# Reshaping a nanobody against RecO

The starting design is a 116-residue nanobody set against a largely helical face of the DNA repair protein RecO from the Parcubacteria group.

Target sequence: MLTIVLSRRDFREADQIISCYTKAKGKVELLARGVKKITSKNSAHLEPFSLVDIEIAPGKGIGHLTKVQPINYFSSIRNDLQKSLSAGYVVSLLDKILHVGEKDERIFELLFGWLEHLNFQFSIFNFQLLDGFIVKLLNCLGYDITQTGGLSLELKKDLELLKNSDWQVISECANQITGNDKLHQFIYNFLVERLERRVVDWVK

Starting nanobody: EVQLVESGGGLVQAGGSLRLFCAASGFTFSNDVVAWLRQAPGKRREWVALINFSGFKNYADSVKDRFTISRDNAKNTVSLQMNSLKPEDTAIYFCARFLFIQPTLWGQGTQVTVSS

Backbone model:
Amino acid sequence: MLTIVLSRRDFREADQIISCYTKAKGKVELLARGVKKITSKNSAHLEPFSLVDIEIAPGKGIGHLTKVQPINYFSSIRNDLQKSLSAGYVVSLLDKILHVGEKDERIFELLFGWLEHLNFQFSIFNFQLLDGFIVKLLNCLGYDITQTGGLSLELKKDLELLKNSDWQVISECANQITGNDKLHQFIYNFLVERLERRVVDWVK
Amino acid sequence: EVQLVESGGGLVQAGGSLRLFCAASGFTFSNDVVAWLRQAPGKRREWVALINFSGFKNYADSVKDRFTISRDNAKNTVSLQMNSLKPEDTAIYFCARFLFIQPTLWGQGTQVTVSS
């Protein structure tokens, strides 16, 4: 099944628990046996935000990862510090806020499309791409930030741009978005309020 | 006063190993992103490895599979295990704290020298 890796953590001496967002089943946690062994062929394919095709076997409590076919490592992201920090933040955030078994193909396509854009784009990274990801994610979760009461005309325009535009438009319009601190702070506060959880601010 | 202090540098032969440490003083690592960067003589500073608040890790291609970054919240440190060292790894190694993409604090650096 088509899958993006969110995180990996050590389990026993040779194994790991892999947190994944799958297209077919949403968020799952999987046991990867022997993945820390030097002879393991799967370890290099399970780096966070990698796109992979996986096979799962039933297990007691959680599924077992049996096969991993690499699709896209997103090497251009990994070779750029700012892009790496952004992608790492996004998969860490999703791993924290999404529940196991919570299926939404729109969230899968959002994450995949954002990673593809970030990997394909070699221009200077701007954090409007991350603000845009969060606005679109909130919309997938049922929270339309553009419907907040009391928005100034400028703030509403910027939020609608982030919500409704594709990534190339957002990248091209980044210099036209005024009040970046105000826009970002509003998005961050909205996210924290709706999730009722502490999340790391990607600016501050 | 808030600072980062690197340690563990030194002279090692090619193929050898070193472990670098980055210790926070005057604050506790919590939501920080910590990166290791290095600067070889006459070259620009380049990034090496990073670790975020939730344990996400990433590495430059030149050190991938040889270097491992780790975070120990109990000791308030971040470490860099460097294996299979090459002469090309000779540099001053810096740790840096990031609030997202912006470096907000730098260490003084520790020298790593790899002899052939």

Residues are numbered sequentially along each chain, not by an antibody scheme. The binder's CDR2 loop lays Phe53 and Phe56 on the target and hydrogen-bonds to it through Asn52, Ser54 and Asn58. CDR3 adds a hydrophobic stretch from Phe98 to Ile101, and CDR1 and the framework also make contact.

All structures here are computed, and each swap's effect is inferred from how a model rates the interface, with nothing measured. Each candidate is built on the incumbent, the best design so far, and compared with it.

## Ser54 to Asn and Gly55 to Asp

Binder Ser54 hydrogen-bonds to target Ser92, while Gly55 has no lasting contact. What do an amide and an acid do here?

Prediction: The pair scores above the start and becomes the incumbent. Asn54 rests against target Ser92 and Lys96 and hydrogen-bonds to Asp95 and Lys96, whereas Asp55 finds no steady partner. The amide's reach may explain the gain, though the swaps are not tested separately.

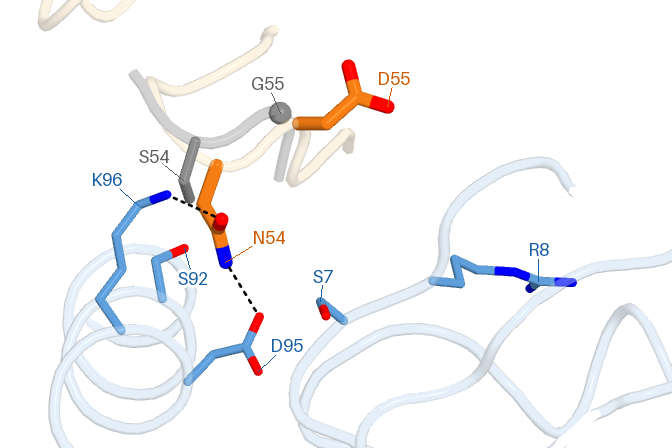
Ser54 to Asn and Gly55 to Asp near target Ser92, Asp95 and Lys96, with old side chains gray, new ones orange and target residues blue. Dashes in these pictures mark polar contacts in a single prediction; the text follows the consensus of the predictions, so the two can differ.

## Phe100 to Gly

Binder Phe100 lies against target Ser86, Tyr89, Phe125, Phe127, Leu130 and Trp202. What happens when its side chain is removed?

Prediction: The swap is predicted to strengthen binding and is kept. Gly100 only grazes target Leu85 and Asp201 through Val203, and binder Ile101 loses some packing. The contacts do not explain the gain; perhaps the ring crowds the loop.

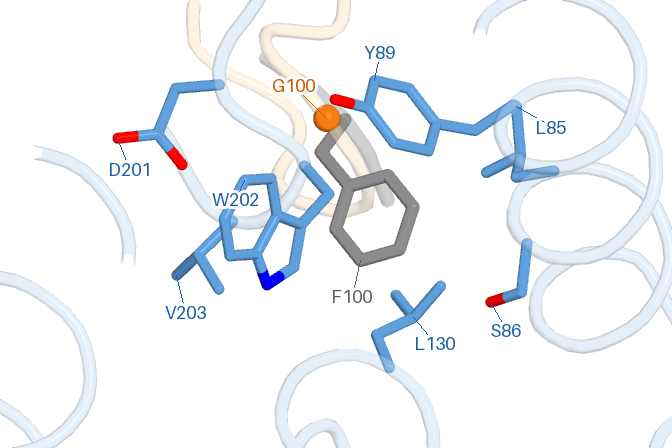
Phe100 to Gly beside target Ser86, Tyr89, Leu130 and Trp202.

## Phe53 to Asn

The ring of binder Phe53 meets target Tyr89, Ser92, Lys96 and Val200. How does a small polar side chain compare?

Prediction: It scores far below the incumbent. Asn53 has no stable contact, and its neighbor Asn54 loses its hydrogen bond to target Asp95. The ring probably both covers nonpolar surface and steadies the loop.

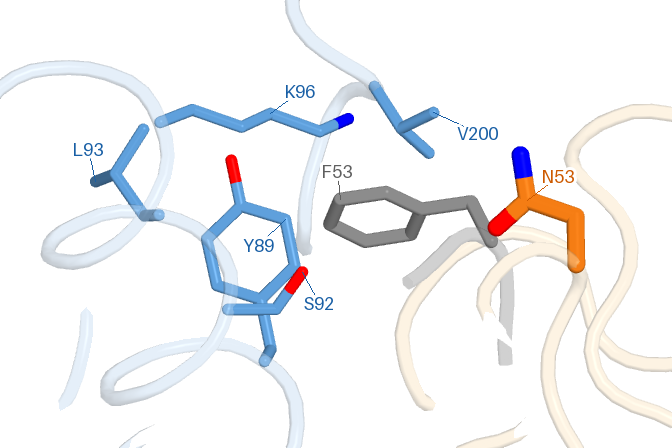
Phe53 to Asn among target Tyr89, Ser92, Lys96 and Val200.

## Asn54 to Asp

Binder Asn54 touches target Ser92 and hydrogen-bonds to Asp95 and Lys96. What follows from giving it a negative charge?

Prediction: Binding is predicted to weaken, so Asn stays. Asp54 forms a salt bridge with target Lys96 but has no bond to Asp95, and binder Phe53 loses packing. An amide can donate a hydrogen bond to the target's acid, whereas a carboxylate is likely to repel it.

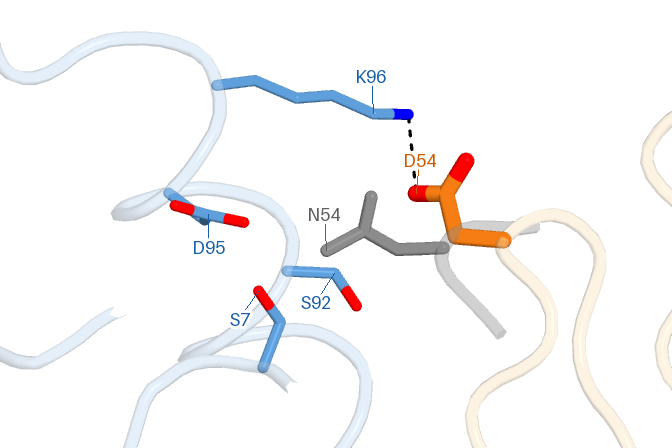
Asn54 to Asp with target Ser92, Asp95 and Lys96.

## Phe56 to Asp and Tyr59 to His

Binder Phe56 covers target Pro48, Phe49 and Gly88, while Tyr59 just brushes target Arg78. How does the design respond to more polar residues at both?

Prediction: This candidate scores far below the incumbent and is dropped. The model cannot place it on the target with confidence. An acid facing a nonpolar patch is a plausible cause, but His59 may contribute.

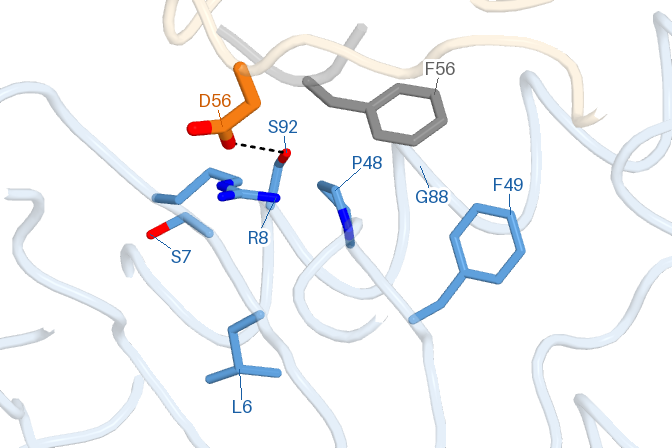
Phe56 to Asp near target Pro48, Phe49 and Gly88.

## Asn54 to Gln

The amide of binder Asn54 links target Asp95 and Lys96. What if it sits one carbon farther out?

Prediction: The swap is predicted to weaken binding greatly and is discarded. Gln54 touches target Ser92 without either hydrogen bond, and added CDR3 contacts do not compensate. Length appears to matter alongside chemistry.

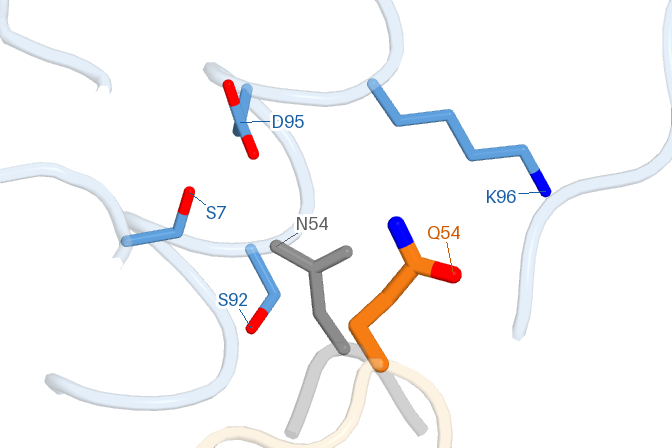
Asn54 to Gln beside target Ser92, Asp95 and Lys96.

## Phe56 to Arg

Binder Phe56 sits on target Pro48, Phe49 and Gly88. How does a long, positively charged side chain fare there?

Prediction: It scores far below the incumbent, and no reliable binding arrangement emerges. This swap stands alone, so the loss traces to position 56. Burying a charge against that nonpolar patch is probably costly.

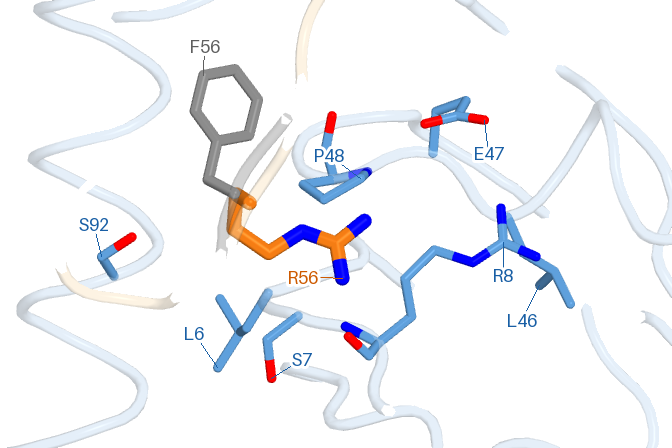
Phe56 to Arg, laid onto the earlier design's pose, near target Glu47, Pro48 and Ser92.

## Asp32 to Ser and Leu50 to Phe

In the binder, Asp32 of CDR1 has no steady contact, and Leu50 of CDR2 touches target Leu85. What comes of removing the charge and enlarging the hydrophobe?

Prediction: Together they are predicted to strengthen binding, and both carry forward. Phe50 spans target Leu81, Ser84 and Leu85, although binder Asn31 and Val33 lose their packing. Broader cover of the helix is a likely reason, but Ser32 may share the credit.

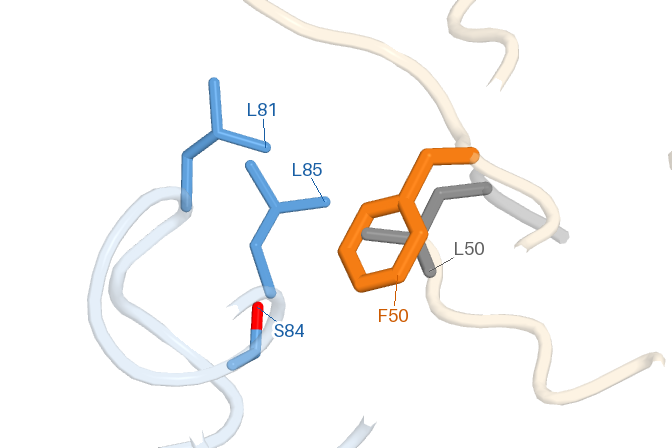
Leu50 to Phe against target Leu81, Ser84 and Leu85.

## Phe56 to Thr and Ile101 to Ser

Binder Phe56 occupies the patch around target Phe49, and Ile101 contacts target Gln82, Leu85, Phe125 and Phe127. What do small hydroxyl side chains offer instead?

Prediction: The pair scores far below the incumbent and is set aside. Its placement on the target is uncertain. Both swaps remove hydrophobic surface, so either or both could be responsible.

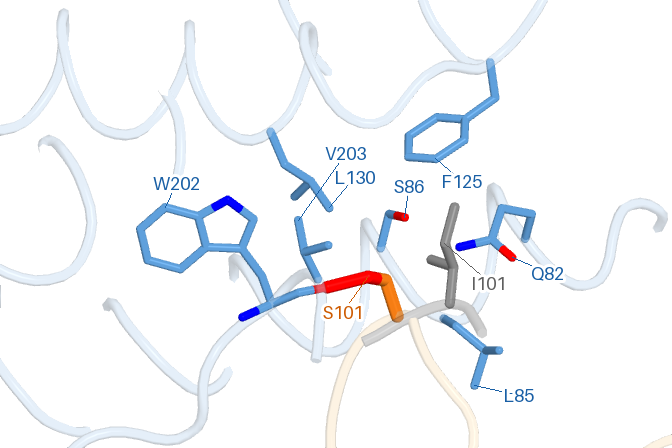
Ile101 to Ser near target Gln82, Leu85 and Phe125.

## Phe56 to Tyr

Binder Phe56 presents its ring to target Pro48, Phe49 and Gly88. What does adding a hydroxyl do?

Prediction: The candidate scores about level with the incumbent, which stays. Tyr56 meets the same target residues, suggesting that the aromatic ring is what this patch needs.

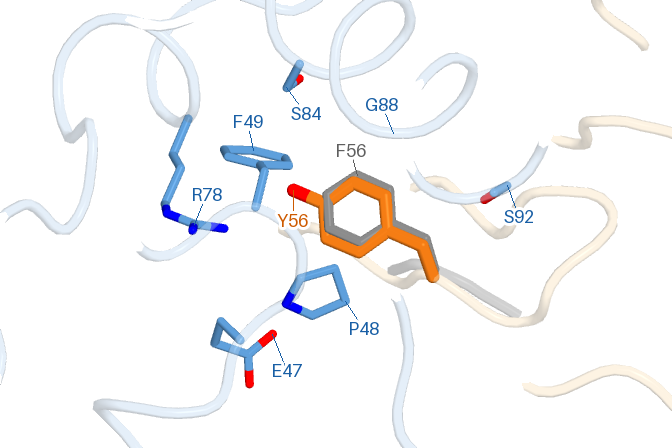
Phe56 to Tyr with target Pro48, Phe49 and Gly88.

## Asn54 to Ser and Asn58 to Ser

Binder Asn54 hydrogen-bonds to target Asp95, and Asn58 to target Ser84 and the backbone of Arg78. How do shorter polar groups compare?

Prediction: They are predicted to weaken binding, and neither is kept. Ser54 only skims target Ser92, as Ser58 does target Ser84. Serine seems too short to make the amides' bonds, though the loss cannot be divided between the swaps.

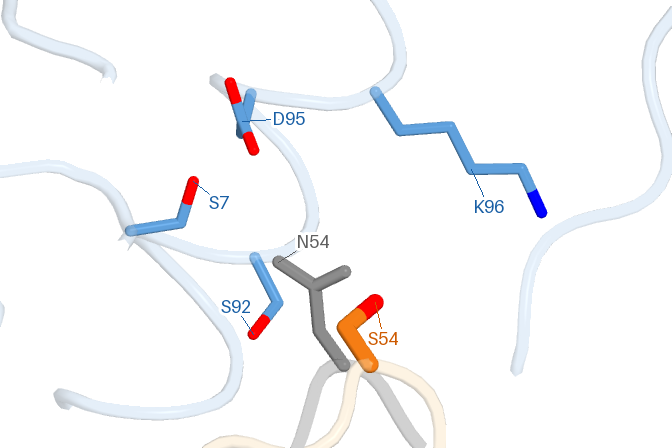
Asn54 to Ser near target Ser92, Asp95 and Lys96.

## Gly100 to Ala

Binder Gly100 lightly touches target Leu85 and Asp201 through Val203. What is the effect of a methyl group?

Prediction: Modelled binding is essentially unchanged, and Gly remains. Ala100 settles against target Tyr89 and Trp202, while binder Ile101 trades some contacts. There seems to be room for a small side chain, but little reward.

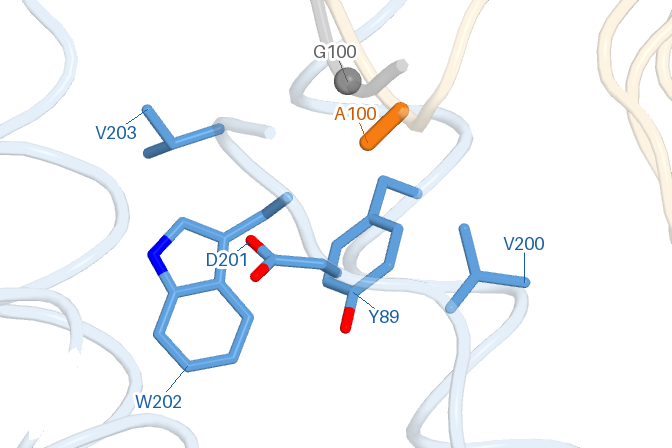
Gly100 to Ala beside target Tyr89 and Trp202.

## Asn58 to Phe

Binder Asn58 bonds to target Ser84 and the Arg78 backbone, close to the nonpolar patch. What does an aromatic ring do here?

Prediction: It scores far below the incumbent. The nanobody shifts, with Phe58 taking over target Pro48, Phe49 and Gly88 and binder Phe56 reaching target Ser7. Binder Asn52 loses its bond to the target backbone, so the new ring may pull CDR2 out of register.

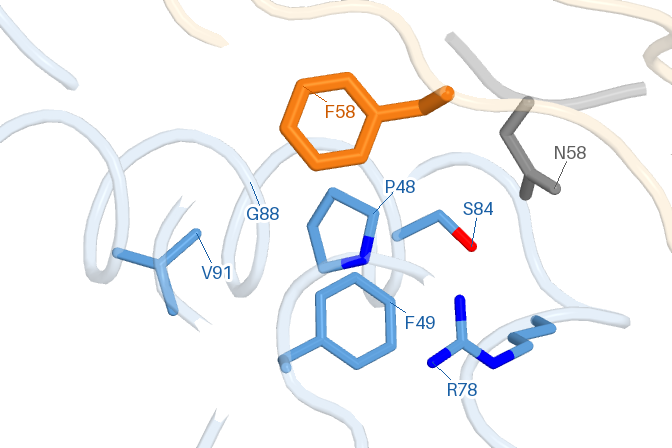
Asn58 to Phe among target Pro48, Phe49, Arg78 and Ser84.

## Asn52 to Asp

Binder Asn52 hydrogen-bonds to target Ser92 and the backbone of Gly88. How does an acid of nearly the same shape behave?

Prediction: Predicted binding weakens sharply, so Asn is retained. Asp52 holds no steady contact, and binder Phe53 and Asn54 both lose packing. The target's backbone carbonyl probably needs a hydrogen-bond donor, which a carboxylate lacks.

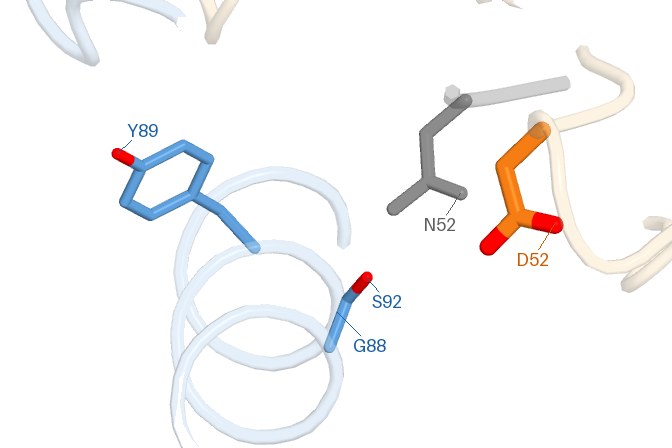
Asn52 to Asp near target Gly88, Tyr89 and Ser92.

## Asn54 to Asp, with Ser32 and Phe50 in place

In this incumbent, Asn54 lies against target Ser92 and Lys96 and bonds to Asp95. How does the acid fare in this background?

Prediction: It again scores below the incumbent. Asp54 gains a hydrogen bond to target Ser92 and a salt bridge to Lys96, but the Asp95 bond goes, as do the hydrogen bonds of binder Asn52. The new pairings apparently do not repay those losses.

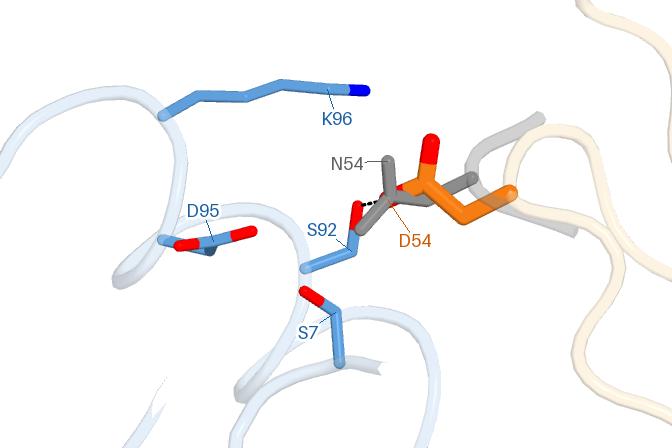
Asn54 to Asp beside target Ser92, Asp95 and Lys96.

## Asn58 to Tyr

Binder Asn58 ties target Ser84 to the Arg78 backbone. What about a ring that can also hydrogen-bond?

Prediction: This candidate scores far below the incumbent. Like Phe58, Tyr58 moves onto target Pro48, Phe49 and Gly88 as the nanobody shifts. The hydroxyl does not restore the bonds, which points to ring bulk as the likely problem.

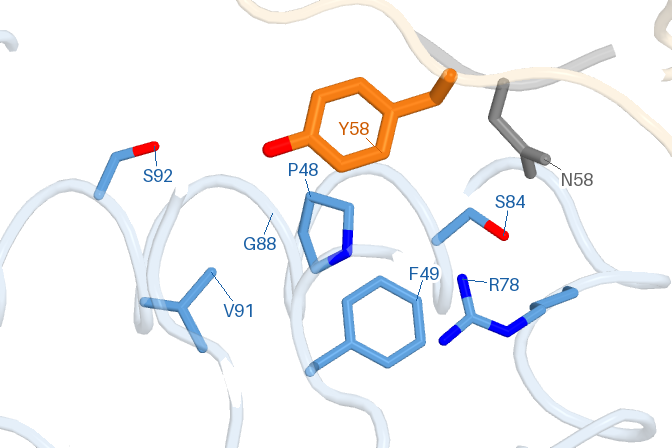
Asn58 to Tyr with target Pro48, Phe49, Arg78 and Ser84.

## Asn31 to Ile and Asn58 to Asp

Binder Asn31 makes glancing contact with target Val200, while Asn58 bonds to target Arg78 and Ser84. What do a hydrophobe and an acid bring?

Prediction: The pair is predicted to weaken binding greatly and is not kept. The model finds no dependable placement. Asp58 cannot donate a hydrogen bond to a backbone carbonyl, a plausible cause, although a role for Ile31 cannot be excluded.

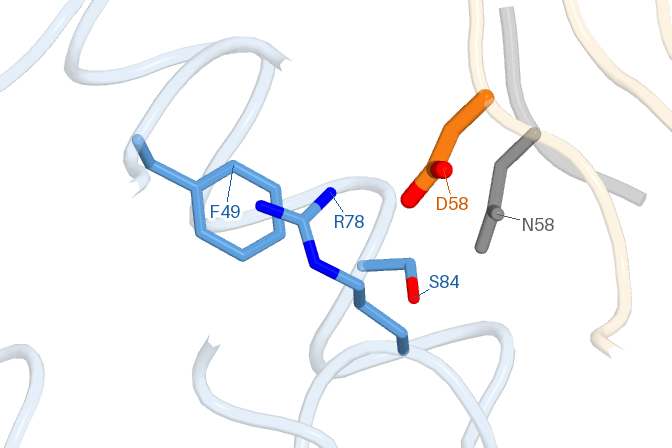
Asn58 to Asp near target Phe49, Arg78 and Ser84.

## The resulting design

The best design carries Asp32 to Ser, Leu50 to Phe, Ser54 to Asn, Gly55 to Asp and Phe100 to Gly. It scores far above the start, and its interface is predicted with confidence.

Final nanobody: EVQLVESGGGLVQAGGSLRLFCAASGFTFSNSVVAWLRQAPGKRREWVAFINFNDFKNYADSVKDRFTISRDNAKNTVSLQMNSLKPEDTAIYFCARFLGIQPTLWGQGTQVTVSS

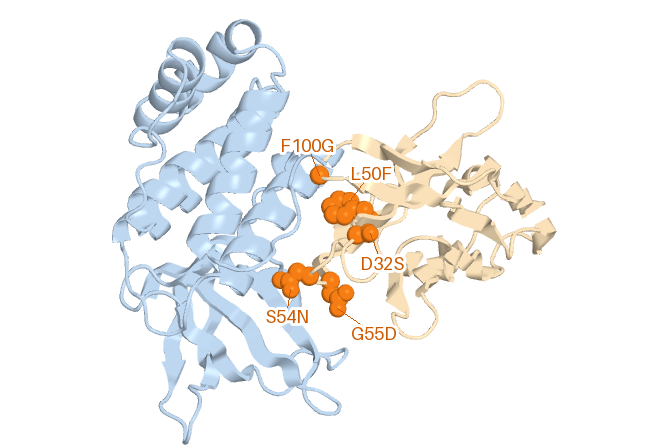
The whole final complex, with the target pale blue, the binder pale orange and side chains that differ from the start as orange spheres.

## What this target wants from a binder

The predictions favor an interface led by CDR2, mixing rings with amides. Binder position 53 suits Phe against target Tyr89 and Val200, and position 56 suits Phe or Tyr over target Pro48, Phe49 and Gly88. Binder Phe50, favored together with Ser32, covers target Leu81 and Leu85.

Asparagine is preferred at binder positions 52, 54 and 58, where it appears to supply donors of suitable length to target Gly88, Asp95 and Arg78, respectively. In CDR3, the predictions favor Gly or Ala at 100, with Ile101 remaining against target Leu85, Phe125 and Phe127.

They argue against losing the rings at 53 and 56, replacing those asparagines with acids, lengthening 54, or putting a bulky ring at 58 or 100.